A surface crowded with arginine and lysine poses a particular chemical problem. These side chains are long, flexible and well hydrated, so a binder has to compensate for the water it displaces while also fitting the aromatic and acidic residues among them. The target here was such a site on the type II nicking enzyme V.NaeI (vsr) from Lentzea aerocolonigenes, and the binder was a nanobody. All structures and binding effects described here were predicted by computation, not measured.

Target sequence: MSDKSSRAAARARAHASGTYPAPLNAGRSRNMQANRRSGTKPEAALRSALFKLGYRYRKDFLLRLGDGVKVKPDIVFTARKVAVFIDGCFWHVCPDHGRQPTTNEWYWSPKLRRNVERDRTVNQSLTNAGWRVLRVWEHEELQDAVAAVVDTLHHLEHGFDTSAED

Starting nanobody: DVQLVESGGGLVQAGGSLRLSCAASGFTFSEAYMYWGRQAPGKGREWVSDISYSGGSTYYASSVKGRFTISRDNAKNTLYLQMNNLKPEDTALYYCVKDTYHDGFGEISVWGQGTQVTVSS

The predicted pose of the binder on its target:
């Protein structure tokens, strides 16, 4: 069976969870992971792009959830209650780059299991507290990540403002 | 600074029991997953057991399941490992470890200094 076919199925499952967006476009811009290798952190690239589009958000904002969970998302839109995480591919076992470790499995296998479990727990706690959670992989193209955030924000801005046709 | 101080190790005969403790400071204990690791003489490190921040989820290496029990007291900032039916192969330096998650340091765990457990046959 093709490795490409297996990865496509894994990405579809991640998208179906409602937390990780589907790619909008085959990227021509550098992905966020490539920006890190050039000395730019993935979250900085996404933050800069959103800021240039006129969006304002909090960084380093600690959310205290009612079940005792505390979390500091990479980008927080407080008024709209949107929390954005940029997940490292290795640490969070992404469909394209996640691998069972072959070296030091004693350390990495339990660590990766715990991270997957915490991702689920954090998502649930945020959802229970009324937050929309968006997770993007560090390997995603920057413009796809931006579009996912913008779409999430516009989807939540339901209202009668469409009567203002311009 | 994160500090993890293990205690409760010692010499015990096979079949015996020990309870390890780990006093934690320098971070909000109730917000961290914690685990125990160990290293036998001349061997590599091994994961033993981990516990979620509330204690609601626990996991064990197959070599210790049914004999060891991990627990925590968030009011006392203390992690525990109850070790029953000890075997010579449990002889190791036992480490308390703070796990990390999206906290700005690349998710690398922080290790204590360890407490020695020696099981004689």

Residues are numbered sequentially along each chain, not by an antibody scheme. Each round made one swap in the parent, the best design up to that point.

## Round 1: H102S

H102S, in CDR3, was predicted to weaken binding greatly. The histidine had rested against target F85 and H92 and hydrogen-bonded to target D87 and H92. With serine, the nanobody could not be placed reliably. Such a short side chain probably could not replace a ring that supplied both packing and polar bonds. H102 stayed.

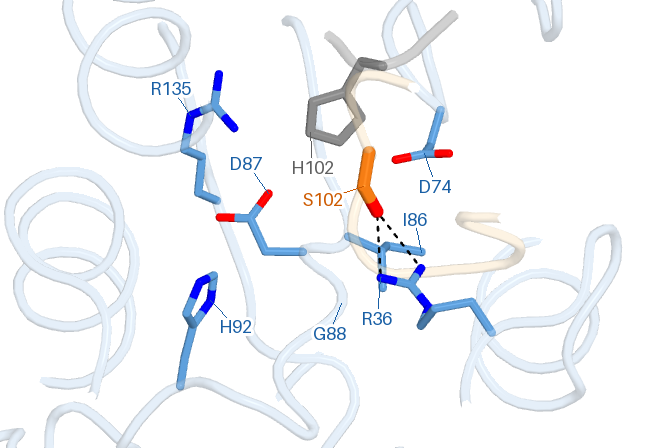
H102S near target D87, H92 and R135, with the old side chain gray, the new one orange and target residues blue. These views use one predicted model apiece and draw its polar contacts as dashes; the text counts only contacts that most of the models share.

## Round 2: G104N

The CDR3 swap G104N was predicted to strengthen binding and entered the parent. Glycine had made no stable contact, and asparagine only grazed target V71 and K72. The pose shifted: binder Y53 met target G68, while binder Y101 and H102 lost hydrogen bonds to target R135 and H92, respectively. These contacts did not clearly explain the gain, though replacing glycine may have restrained the loop.

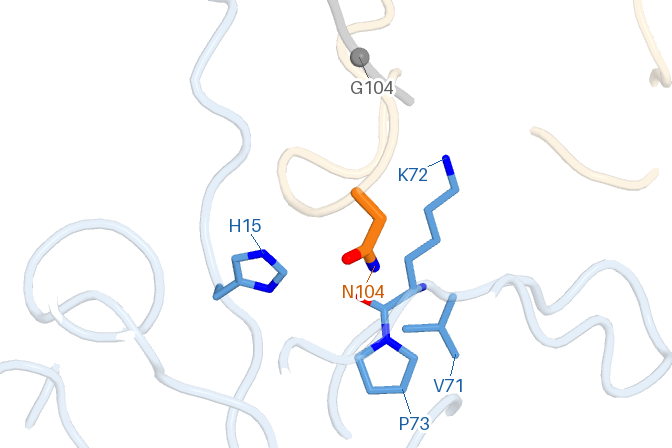
G104N near target V71, K72 and P73, with the old binder laid onto the new pose.

## Round 3: D99K

With D99K in CDR3, predicted binding became far weaker. The aspartate had formed salt bridges with target K111, R114 and R118, whereas the lysine variant had no trustworthy pose. Putting a positive charge into this basic cluster probably turned attraction into repulsion. The parent kept D99.

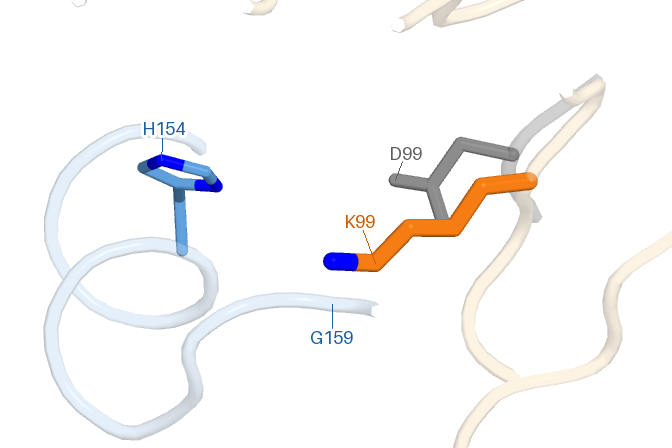
D99K with target H154 and G159, the old binder overlaid on the new pose.

## Round 4: A32P

A32P, in CDR1, slightly weakened predicted binding and was dropped. Neither residue touched the target consistently, but the pose moved. Binder E31 lost a salt bridge to target R64, and both E31 and binder Y53 left target G68. New hydrogen bonds from binder R45 and H102 apparently did not compensate. Proline's constrained backbone may have displaced its neighbors.

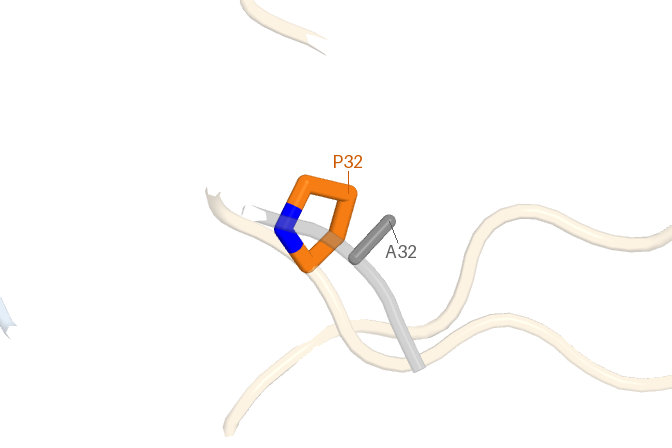
A32P, with no target residue close enough to draw.

## Round 5: A32W

A32W left predicted binding about the same, so alanine remained. Tryptophan, like alanine, found no steady partner. Elsewhere, binder H102 gained a hydrogen bond to target H92, while binder Y101 lost packing against target D119 and V122. Aromatic bulk alone seemed to offer little here.

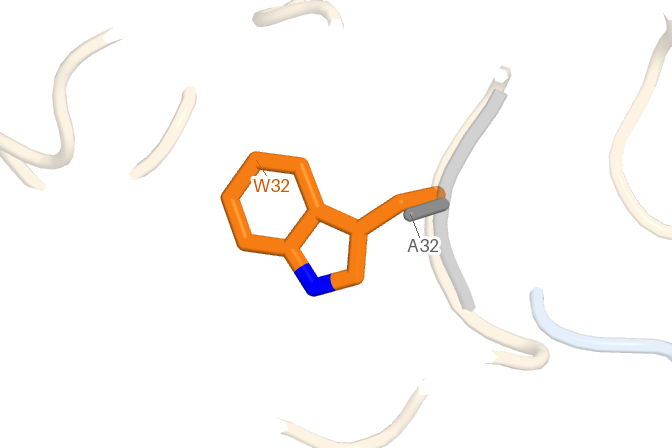
A32W, with no target residue within drawing range.

## Round 6: A32Y

A32Y was predicted to strengthen binding and was carried forward. The pose shifted, and tyrosine hydrogen-bonded to target K70, giving this position a partner that alanine, proline and tryptophan had lacked. Its hydroxyl can accept a hydrogen bond from lysine, which plausibly set it apart from tryptophan.

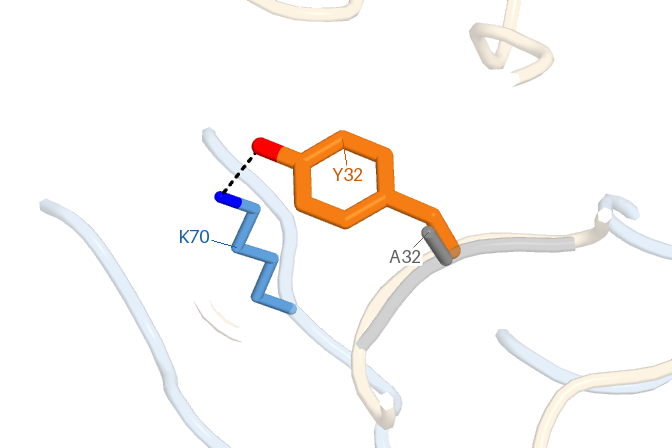
A32Y beside target K70.

## Round 7: E31A

Predicted binding weakened slightly with E31A in CDR1, and the parent stood. Glutamate had formed salt bridges with target R64 and K70, while alanine only lay against target G68 and V69. In the shifted pose, binder Y32 also lost its bond to K70. New hydrogen bonds, from binder S30 to the target D67 backbone and from binder H102 to target W91, may have cushioned the loss of charge pairing.

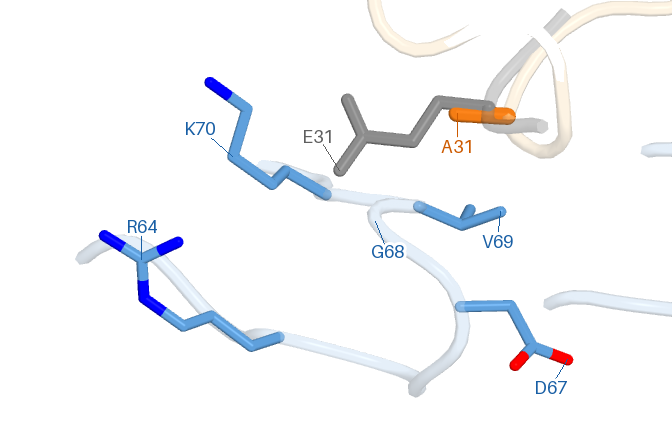
E31A among target R64, D67, G68, V69 and K70.

## Round 8: S109D

S109D, in CDR3, strengthened predicted binding and gave the next parent. Serine had only brushed target Y107 and K111. Aspartate packed against Y107, hydrogen-bonded to it and formed a salt bridge with K111. A carboxylate probably suited this spot because it could serve both a hydrogen-bond donor and a positive charge.

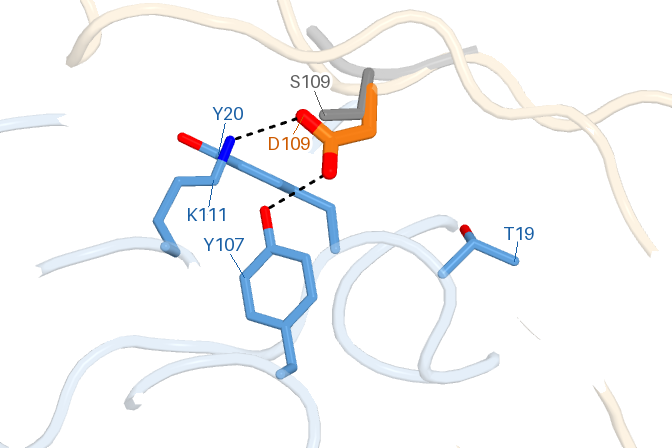
S109D near target Y107 and K111, with the old binder superimposed on the new pose.

## Round 9: F105T

F105T, in CDR3, made little difference to predicted binding and was not kept. Phenylalanine had lain across target L62, K70, V71 and K72. Threonine retained the K72 contact and bonded through its backbone to target R7.

Binder Y101 gained packing with target V71 and H92 and a hydrogen bond to target R135, but lost one to the target D119 backbone. Binder E31 lost its salt bridge to K70. Gains and losses appeared to cancel.

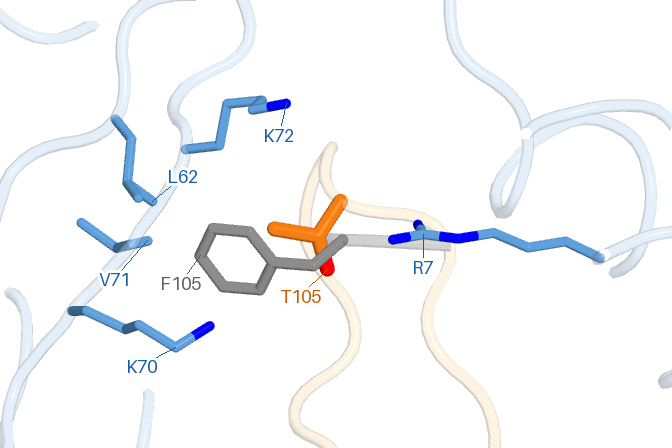
F105T with target R7, L62, K70, V71 and K72.

## Round 10: F105A

F105A was predicted to weaken binding and was set aside. Alanine gave up the ring's packing and made no lasting contact of its own. Binder D103 gained a salt bridge with target R7 but also approached the like-charged target D87, and hydrogen bonds to target E117 and R118 disappeared. The lost packing seemed to go largely uncompensated.

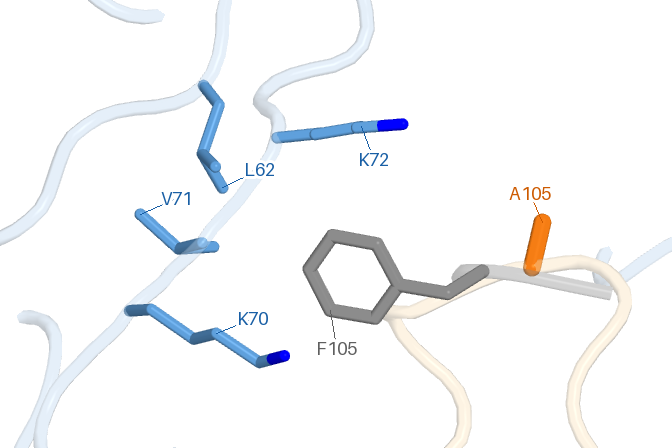
F105A with target L62, K70, V71 and K72.

## Round 11: F105S

F105S was predicted to strengthen binding and joined the parent. In place of the ring's broad contact, serine only skimmed target K72. Binder Y101 and E31 gained and lost the same contacts as with threonine. A small hydroxyl-bearing residue may have let the loop seat Y101 more fully, which alanine did not do. The contacts did not explain why serine outperformed threonine.

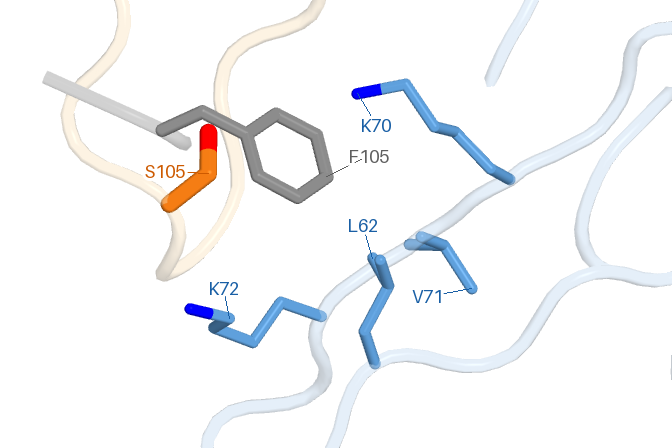
F105S with target L62, K70, V71 and K72.

## Round 12: S30H

After S30H in CDR1, predicted binding was essentially unchanged, and serine stayed. Both residues made only glancing contact with target G68, suggesting a peripheral position. Contacts added elsewhere, including binder W47 with target W106 and binder S105 with target R7 and K72, brought no clear benefit.

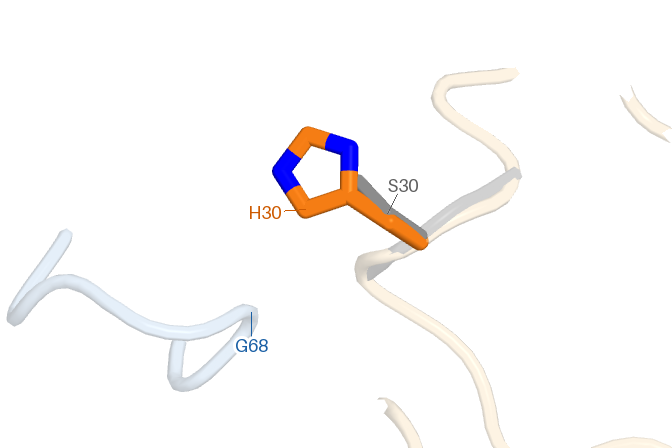
S30H beside target G68, with the old binder laid onto the new pose.

## Round 13: T100I

The CDR3 swap T100I weakened predicted binding and was discarded. Threonine had hydrogen-bonded to target K111 through both backbone and side chain, and isoleucine kept only the backbone bond. Binder Y101 lost target V71, and binder H102 lost bonds to target W91 and N115, although binder N104 and I108 found new contacts. The hydroxyl probably helped hold this stretch of loop in place.

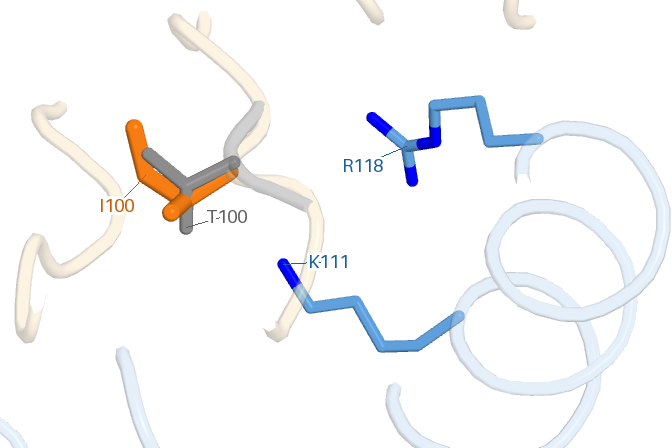
T100I near target K111 and R118, with the old binder overlaid on the new pose.

## Round 14: N104K

N104K was predicted to weaken binding, so asparagine was retained. In this parent, N104 was much more engaged than when first introduced, hydrogen-bonding to target R47 and the backbones of target K59 and K72. Lysine instead formed a salt bridge with target D74 and bonded to the target I86 backbone. Binder E31 regained its bridge to target K70, but binder Y101 came away from target V71 and H92. The new charge pairs apparently could not replace the asparagine's network and that packing.

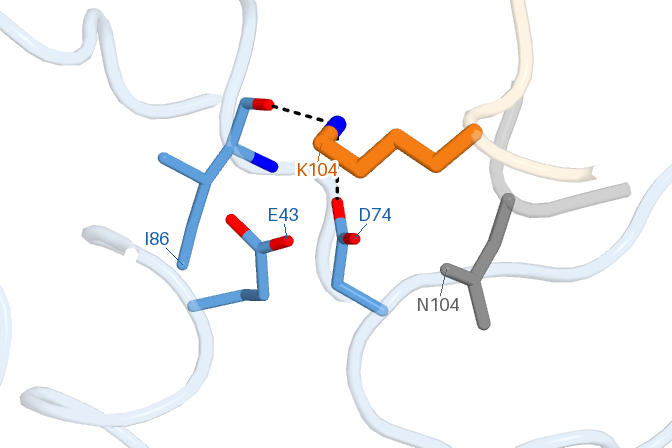
N104K near target E43, D74 and I86, with the old binder superimposed on the new pose.

## The best design and what the site favored

The best design came from round 11 and carried A32Y, G104N, F105S and S109D. It had a confidently modelled interface and was predicted to bind far more strongly than the start.

Final nanobody: DVQLVESGGGLVQAGGSLRLSCAASGFTFSEYYMYWGRQAPGKGREWVSDISYSGGSTYYASSVKGRFTISRDNAKNTLYLQMNNLKPEDTALYYCVKDTYHDNSGEIDVWGQGTQVTVSS

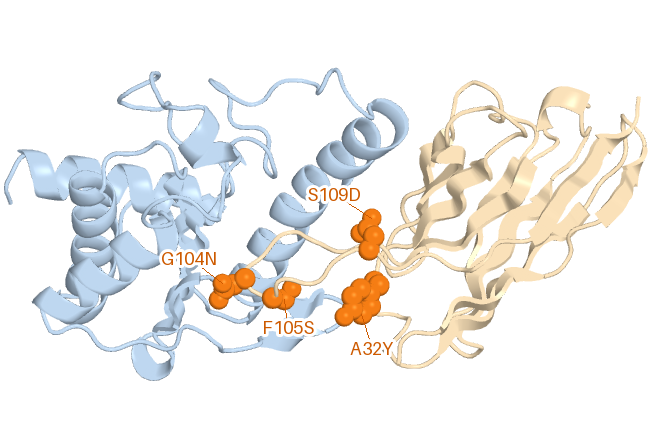
The whole final complex, with the target pale blue, the binder pale orange and side chains that differ from the start as orange spheres.

The predictions favored acidic side chains facing the target's basic residues. Binder D99 paired with target K111, R114 and R118, binder D109 with K111, and binder E31, a smaller contributor, with target R64. Binder D50 also bridged target R113 and R114, while binder Y33, Y35, W47, Y59, Y101 and W111 supplied aromatic packing, though none of these was varied.

Around those charges, the models preferred well-placed polar groups on the binder: tyrosine at 32 for target K70, threonine at 100 for target K111, histidine at 102 beside target W91 and H92, and asparagine at 104 near target R47 and K72. Serine did best at 105, apparently indirectly.

The predictions argued most strongly against reversing the charge at binder position 99 or shrinking 102 to serine. They also disfavored isoleucine at 100, lysine at 104, alanine at 105 and, more mildly, alanine at 31 or proline at 32.